An isoleucine on a short strand lies at the heart of this site, with helices alongside and an arginine on either side of it in the strand. The target is a photolyase/cryptochrome alpha/beta domain-containing protein from Nitrosopumilaceae, and the binder is a 66-residue minibinder. All structures and effects on binding described here are model predictions, untested by experiment.

Target sequence: MSKYKKTLFIFRRDLRLEDNTGLIYALKNSNEVIPCFILDIDILGNLKKSRLRIKFLNESLKDLNEQLIKRKTNLRIFRGRSEEIIEKIILENKIDGVFLNGDYTKFAQLKENKIKKICNQKKYRF

Starting binder: SDRVVDLTANMNAEHFNDFIGVALLAYVARYSGDEDIERLFRSAYRKFKEKYGDDEDLRYVFRYLR

This is the structural model for those sequences.
């Protein structure tokens, strides 16, 4: 019996299905995993002028969604600052766990800590 | 107030692919002020709009740019 009914897995830089430790953990511990990518203006707006980075991200998201479709699901796309919208996603989609891979840059760690705080305050698992 | 919306819930793969390309351009253009990316965004959104009509979330971002 899985520990969670319905969980959210948030893709960030890890736009792949192979060797994705956080996704594997979510899949092993959940009856349903909702894969998503958040269009976060703080993260996307800080991209340097780089058409290559935009193209790479665009191609990665397309490929990821195609792979998910082959597995009878799809990539969900939300918009907003992650720490502001995650509570609403949890409530509106009845999520009882949120997973994402660790990212050791200071910016990513700050957002991760904010998400953990929201989950603890609302008694959702992170 | 602001509801969280799954932006691509009703999109097939082709629609998703076109949407995500335009969305990435819009967000980078809006925050960076890069004129080349803004031109790419405007061109891409015009083509997107011809194919799919207006998109409420892309229009929100576009409203601020125009």
């Amino acid at each position: 019996m899985s520990k969670y009914k319905k969980t959210l897995f948030i893709f960030r830089r890890d736009l792949r299905l192979e060797d994705n430790t956080g996704l594997i953990y979510a899949l092993k511990n959940s009856n349903e995993v909702i894969p998503c990518f958040i269009l976060d203006i703080d993260i996307l707006g800080n991209l340097k002028k780089s058409r290559l980075r935009i193209k790479f991200l665009n191609e990665s998201l397309k490929d990821l969604n195609e792979q998910l479709i082959k597995r009878k699901t799809n990539l969900r796309i939300f918009r907003g600052r992650s720490e502001e919208i995650i509570e609403k996603i949890i409530l509106e989609n009845k999520i009882d766990g949120v997973f994402l891979n660790g990212d050791y840059t200071k910016f990513a760690q700050l957002k991760e800590n904010k998400i953990k705080k929201i989950c603890n305050q609302k008694k959702y698992r992170f | 107030s602001d509801r969280v919306v799954d932006l691509t819930a009703n999109m097939n793969a082709e629609h998703f692919n076109d949407f995500i390309g335009v969305a990435l351009l819009a967000y980078v253009a809006r925050y960076s002020g890069d004129e080349d990316i803004e031109r790419l965004f405007r061109s891409a959104y015009r083509k997107f709009k011809e194919k799919y009509g207006d998109d409420e979330d892309l229009r929100y971002v576009f409203r601020y740019l125009r």

The binder lays its N-terminal loop along the strand bearing target Ile77 and rests its first helix against the neighbouring target helices. Each mutant is built on and compared with the reference, the best design up to that point. Replacements always refer to the binder.

## Mutant 1

F16M/N17S/D34P alters the first helix and the following loop. Binder Phe16 touches target Asn65, Leu75 and Ile77, Asn17 touches target Lys62, and Asp34 meets target Lys49. The modelled interaction gets weaker. Met16 keeps the same partners, but Ser17 and Pro34 only graze the target, so looser contact with the lysines may contribute.

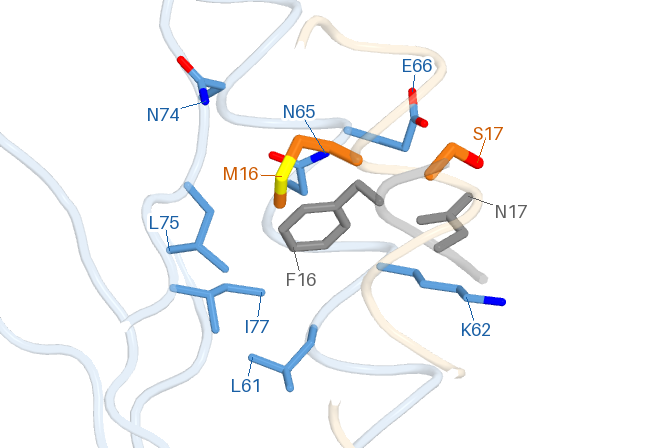
F16M/N17S near target Lys62, Asn65, Leu75 and Ile77, with old side chains gray, new ones orange and target residues blue. Throughout, dashed lines are the polar contacts of just the one model drawn; some don't hold up in repeat predictions, and the text doesn't count them.

## Mutant 2

In I20R/L24Y/Y31F/Y60F, binder Ile20 starts against target Leu61, Lys62 and Ile77, Leu24 against Leu44, Leu57 and Asn58, and Tyr31 against Ile41 and Gly45. Tyr60 of the third helix just reaches target Arg79. Computed binding goes down sharply, and no reliable pose emerges. A charge and a bulky ring among tightly packed aliphatic groups are plausible causes.

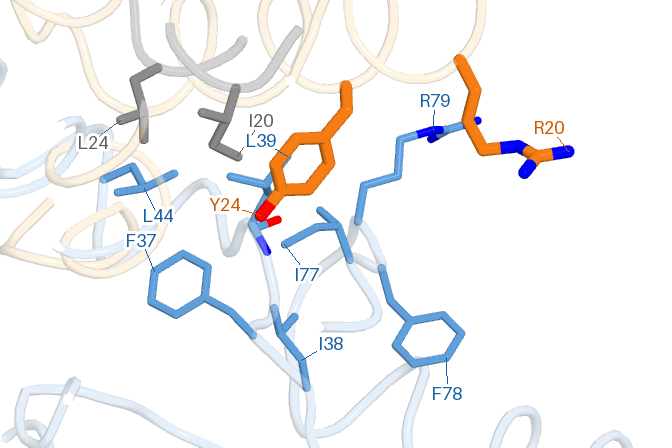
I20R/L24Y laid onto the earlier design's pose, near target Leu39, Leu44 and Ile77.

## Mutant 3

V5I/D6S/G21R replaces loop residues Val5, which brushes target Ile77 and Phe78, and Asp6, which forms a salt bridge with target Arg76. Helical Gly21 grazes target Asn58. The combination is predicted to be strongly deleterious, leaving the binder's placement uncertain. Removing an acid and adding an arginine may suit this lysine- and arginine-rich surface poorly.

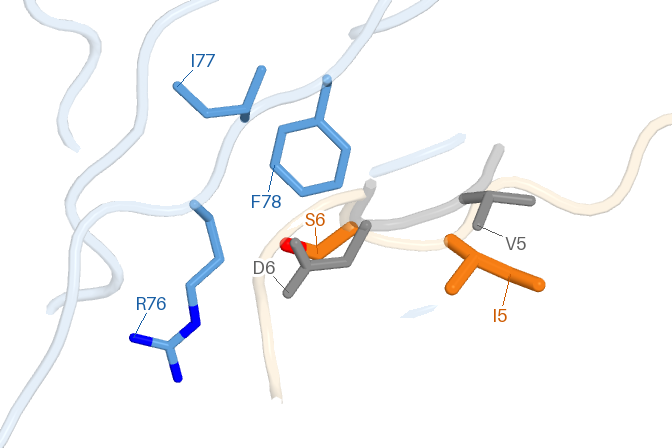
D6S/V5I beside target Arg76, Ile77 and Phe78.

## Mutant 4

L24F/Y27S/D57N changes Leu24, on target Leu44, Leu57 and Asn58, and Tyr27, on target Leu39, Ile41 and Leu44. It also neutralises third-helix Asp57, the salt-bridge partner of target Arg79. The modelled interaction gets much weaker, with no trustworthy pose. Crowding at position 24 or the lost charge could be responsible.

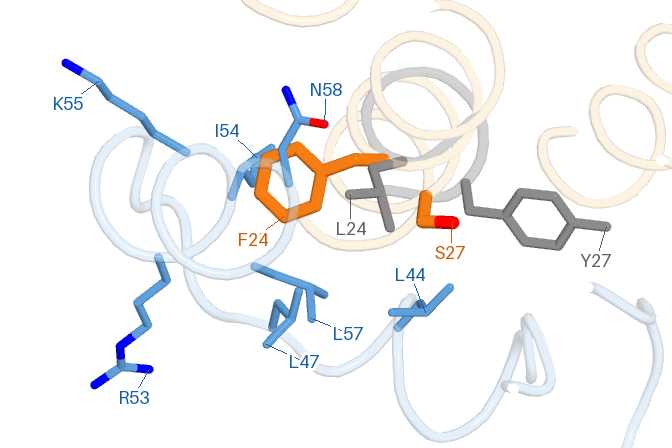
L24F/Y27S laid onto the earlier design's pose, near target Leu44, Ile54, Leu57 and Asn58.

## Mutant 5

V5I/D6N/A13L/G21E revisits Val5, lightly touching target Ile77 and Phe78, and Asp6, paired with target Arg76. In the first helix, Ala13 and Gly21 graze target Ile69 and Asn58, respectively. Computed binding goes up substantially, and this mutant becomes the reference.

Binder Leu13 now packs against target Glu66 and Ile69. Asn6 gives up the salt bridge but stays on target Arg76 and hydrogen-bonds to the Ile77 backbone, while Ile5 and Glu21 remain marginal contacts. Added nonpolar packing probably helps, and replacing glycine may steady the helix, although no replacement is tested alone.

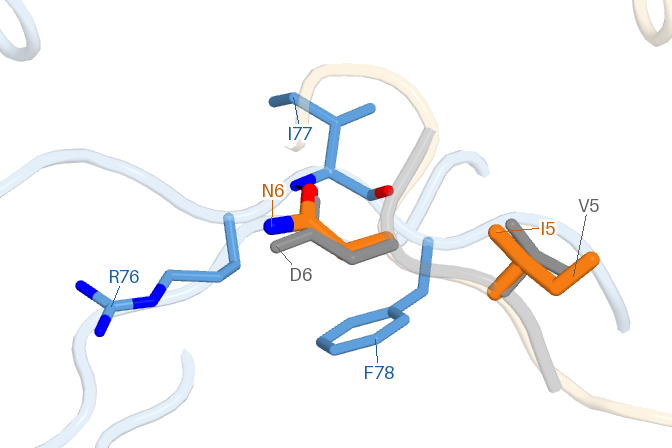
D6N/V5I beside target Arg76, Ile77 and Phe78.

## Mutant 6

F16Q/L24V acts on the first helix, where Phe16 covers target Asn65, Leu75 and Ile77, and Leu24 meets target Leu57, Asn58 and Leu61. A large drop in computed binding follows. Gln16 hydrogen-bonds to target Asn65 but loses the ring's packing, and Val24 reaches only Asn58. The polar bond apparently cannot repay the lost hydrophobic contact.

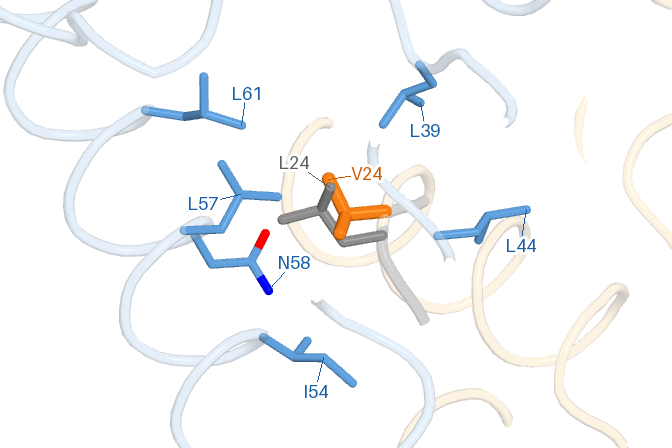
L24V with target Leu57, Asn58 and Leu61.

## Mutant 7

R3P/D57S replaces loop residue Arg3, in slight contact with target Glu92, and Asp57, paired with target Arg79. The pair is predicted to be strongly deleterious. Ser57 has no stable partner, Pro3 lies loosely by target Arg79 and Gly80, and binder Asn6 loses its hold on target Arg76 and Ile77. Both the missing salt bridge and a shifted loop may matter.

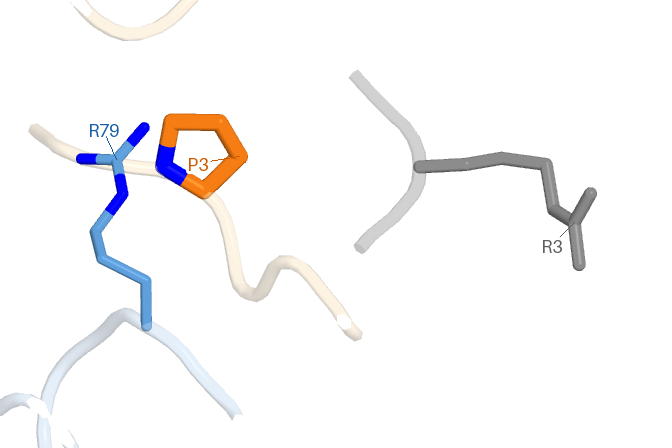
R3P near target Arg79, with the old binder laid onto the new pose.

## Mutant 8

I20E/L24A/V28A/Y31W runs along one face of the first helix. Ile20 touches target Asn58, Leu61 and Ile77; Leu24 touches Leu57, Asn58 and Leu61; Val28 touches Leu44, Leu47 and Ile54; and Tyr31 touches Ile41. The modelled interaction gets far weaker, and the pose is unresolved. An acid and two alanines probably strip too much hydrophobic surface from this face.

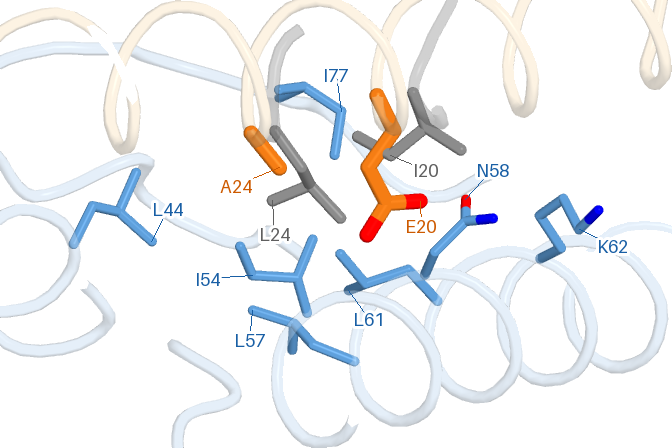
I20E/L24A laid onto the earlier design's pose, near target Leu57, Asn58, Leu61 and Ile77.

## Mutant 9

V4M/L13Y/I20L exchanges three nonpolar residues. Loop residue Val4 sits among target Phe78, Ile85, Lys88 and Ile89, Leu13 lies on target Glu66 and Ile69, and Ile20 on Asn58, Leu61 and Ile77. Computed binding goes down steeply, without a dependable pose. The new side chains are still largely hydrophobic, which suggests that size and shape also count.

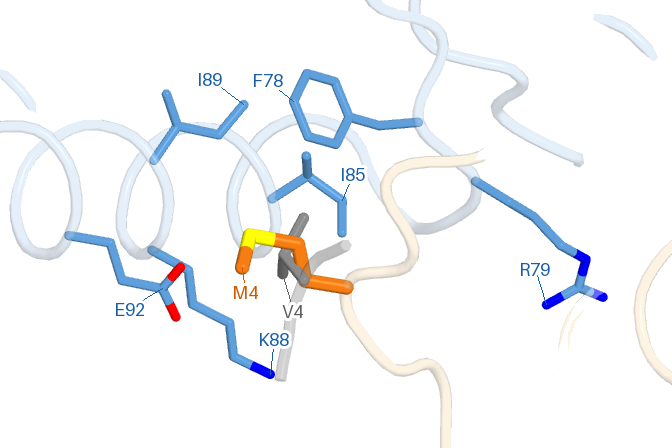
V4M among target Phe78, Ile85, Lys88 and Ile89.

## Mutant 10

Before D2N/L13P/I20L/V28I, binder Asp2 makes a backbone hydrogen bond to target Lys88. Leu13 touches target Glu66 and Ile69, Ile20 touches Asn58, Leu61 and Ile77, and Val28 touches Leu44, Leu47 and Ile54. The set is predicted to be highly deleterious. Asn2 only skims target Lys88, Pro13 loses Glu66, Leu20 loses Asn58, and Ile28 keeps only Ile54. Packing thins along the helix, which proline may also distort.

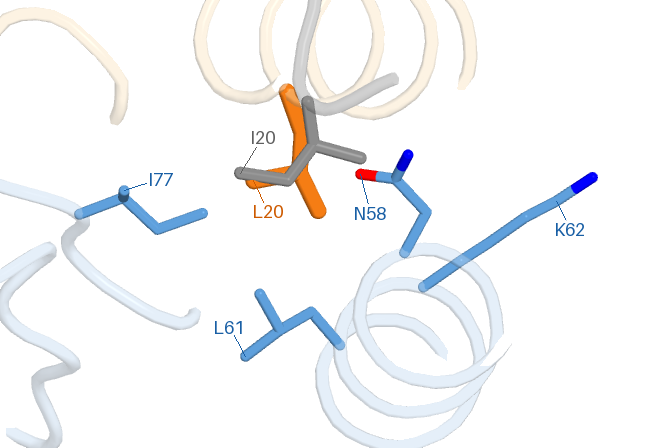
I20L with target Asn58, Leu61, Lys62 and Ile77.

## Mutant 11

N6G/D57G removes the side chains of Asn6, which lies on target Arg76 and bonds to the Ile77 backbone, and Asp57, which pairs with target Arg79. The modelled interaction gets much weaker. Gly6 merely brushes the strand, and Gly57 makes no lasting contact. New hydrogen bonds from binder Thr8 to the target backbone seem unable to offset the lost contacts and added flexibility.

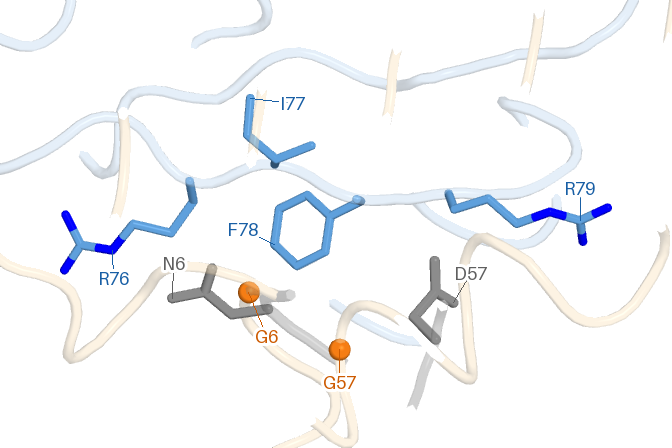
N6G/D57G beside target Arg76, Ile77, Phe78 and Arg79.

## Mutant 12

N6Q/D57N makes conservative replacements at the same positions, lengthening the amide that contacts target Arg76 and Ile77 and neutralising the partner of target Arg79. Computed binding again goes down sharply, and no pose can be trusted. Amide reach, charge or both may matter. Each mutant lacking Asp57 so far fares badly in the predictions, but each carries other replacements too.

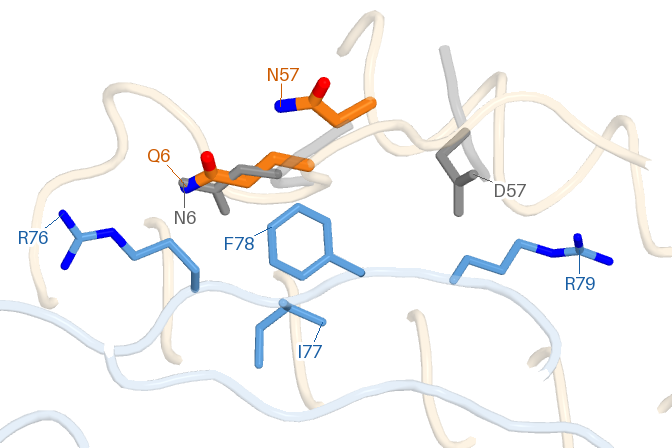
N6Q/D57N beside target Arg76, Ile77, Phe78 and Arg79.

## Mutant 13

L13Y/Y31I/D34Y/D57G affects scattered contacts: Leu13 with target Glu66 and Ile69, Tyr31 with target Ile41, Asp34 with target Lys49, including a hydrogen bond to its backbone, and Asp57 with target Arg79. The effect is predicted to be severely deleterious, with no well-defined complex. Losing two acids beside basic target residues is one possible reason among several.

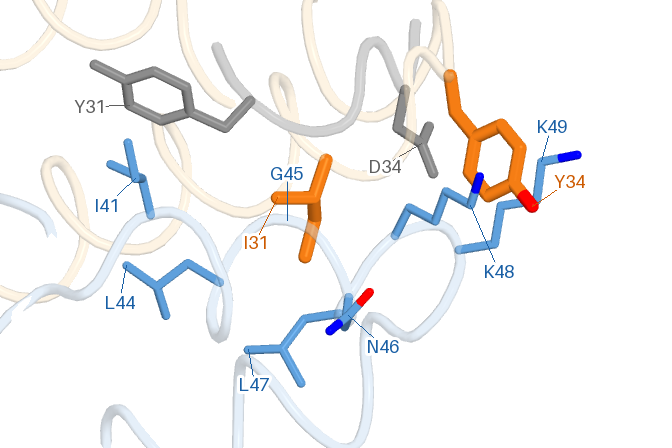
Y31I/D34Y laid onto the earlier design's pose, near target Ile41, Gly45 and Lys49.

## Mutant 14

I37N/L40A moves to the binder's second helix, where Ile37 rests on target Ile54 and Leu40 on target Arg51. The modelled interaction gets far weaker, and the binder finds no convincing position. These nonpolar residues probably cover the edge of the site and may also support the binder's own fold.

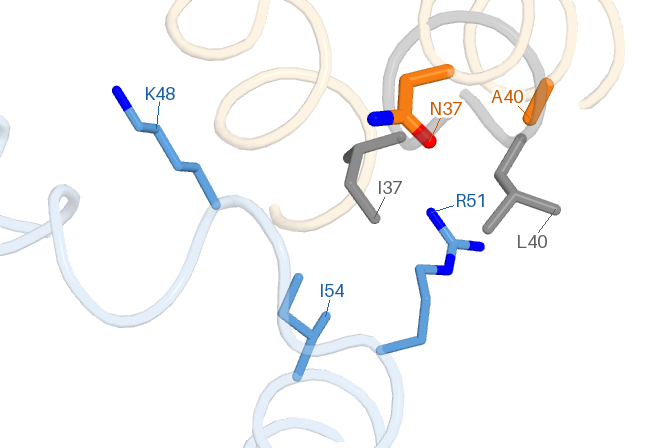
I37N/L40A near target Lys48, Arg51 and Ile54.

## Mutant 15

V4P/R30D replaces Val4, set among target Phe78, Ile85, Lys88 and Ile89, and first-helix Arg30, which has no persistent target contact. Computed binding goes up, and both replacements enter the reference.

Pro4 occupies much the same pocket, trading target Ile85 for Glu92. Asp30 forms a salt bridge with target Arg79, while binder Asp57 stops packing on that arginine and Asn6 loses its bond to the target backbone. Binder Phe16 extends to target Leu61 and Lys62. Better charge matching and a stiffer loop are both reasonable explanations.

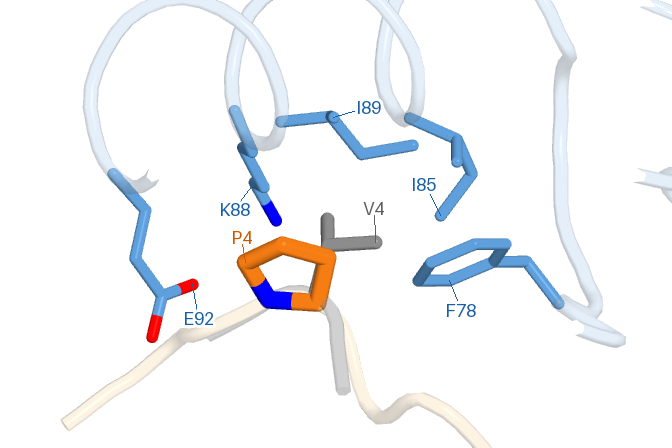
V4P among target Phe78, Ile85, Lys88, Ile89 and Glu92.

## Mutant 16

P4G/T8G/F16D involves Pro4 in the pocket by target Phe78, Thr8, which touches target Ile77 and bonds to the Leu75 backbone, and Phe16, which spans target Leu61, Lys62, Asn65, Leu75 and Ile77. Computed binding goes down heavily, and the pose becomes indeterminate. The glycines likely loosen the loop, while aspartate puts a charge on a largely nonpolar patch.

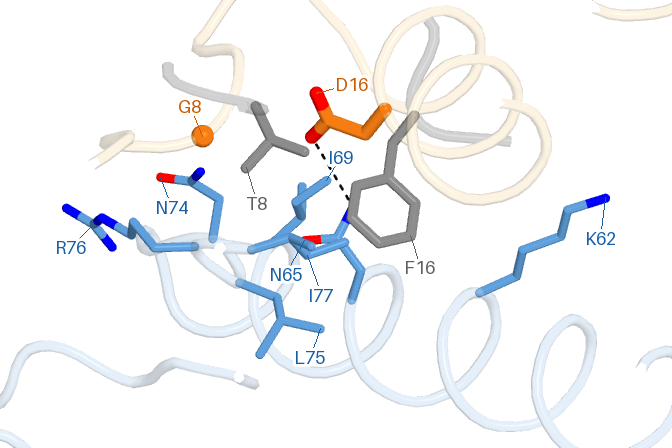
F16D/T8G near target Lys62, Asn65, Leu75 and Ile77.

## Mutant 17

L24I/Y27A/S32T alters the later turns of the first helix. Leu24 touches target Leu39, Leu57, Asn58 and Leu61. Tyr27 lies on target Leu39, Asp40 and Leu47 and bonds to the Asp40 backbone, and Ser32 touches target Lys48. The combination is predicted to be beneficial and becomes the reference.

Ile24 retains target Leu57 and Asn58, Ala27 meets Arg79, and Thr32 adds Gly45. Binder Tyr31 now bonds to the target Leu39 backbone and packs on Asp40, so trimming position 27 may let it take over that surface. The loss of Tyr27 is therefore unlikely to explain mutant 4 by itself.

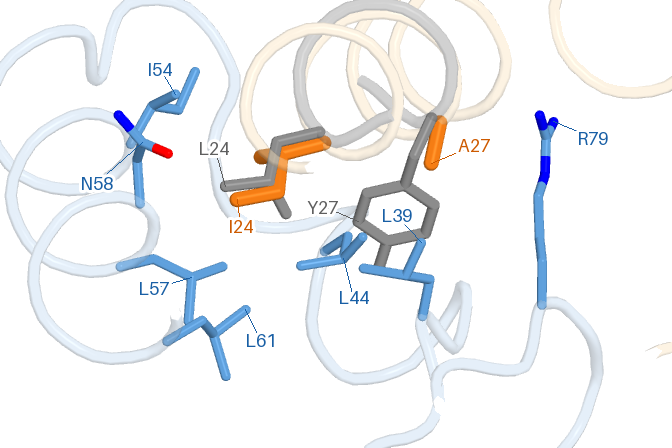
Y27A/L24I near target Leu39, Leu57, Asn58 and Arg79.

## What the target wants

The best design overall is mutant 17, which carries V4P/V5I/D6N/A13L/G21E/L24I/Y27A/R30D/S32T. Its predicted binding is far stronger than that of the starting design, and its modelled interface is well defined.

Final binder: SDRPINLTANMNLEHFNDFIEVAILAAVADYTGDEDIERLFRSAYRKFKEKYGDDEDLRYVFRYLR

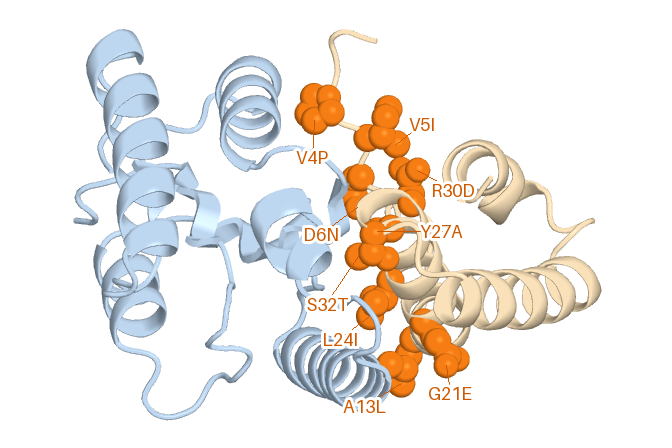
The whole final complex, with the target pale blue, the binder pale orange and side chains that differ from the start as orange spheres.

The predictions favor a hydrophobic helix face fitted closely to the target. On the binder, this means leucine at 13 against target Ile69, phenylalanine at 16 and isoleucine at 20 over target Leu61 and Ile77, leucine or isoleucine at 24 on target Leu57, and valine at 28 by target Leu44 and Ile54. Binder Tyr31 supplies both packing and hydrogen bonds, alanine suffices at 27, and Ile37 and Leu40 add nonpolar cover from the second helix.

In the loop, the models favor a compact proline or valine at 4 beside target Phe78, asparagine at 6 on target Arg76, and binder Leu7 and Thr8 hydrogen-bonded to the target backbone at Ile77 and Leu75. Acids suit the basic rim, with binder Asp30 by target Arg79 and Asp34 by target Lys48 and Lys49. Asp57 appears worth keeping, although it has no steady contact in the final model.

The predictions disfavor polar or charged residues at 16 and 20, rings or shortened side chains at 24, tyrosine or proline at 13, and glycines in the N-terminal loop. Because every mutant combines replacements, these single-position preferences remain inferences.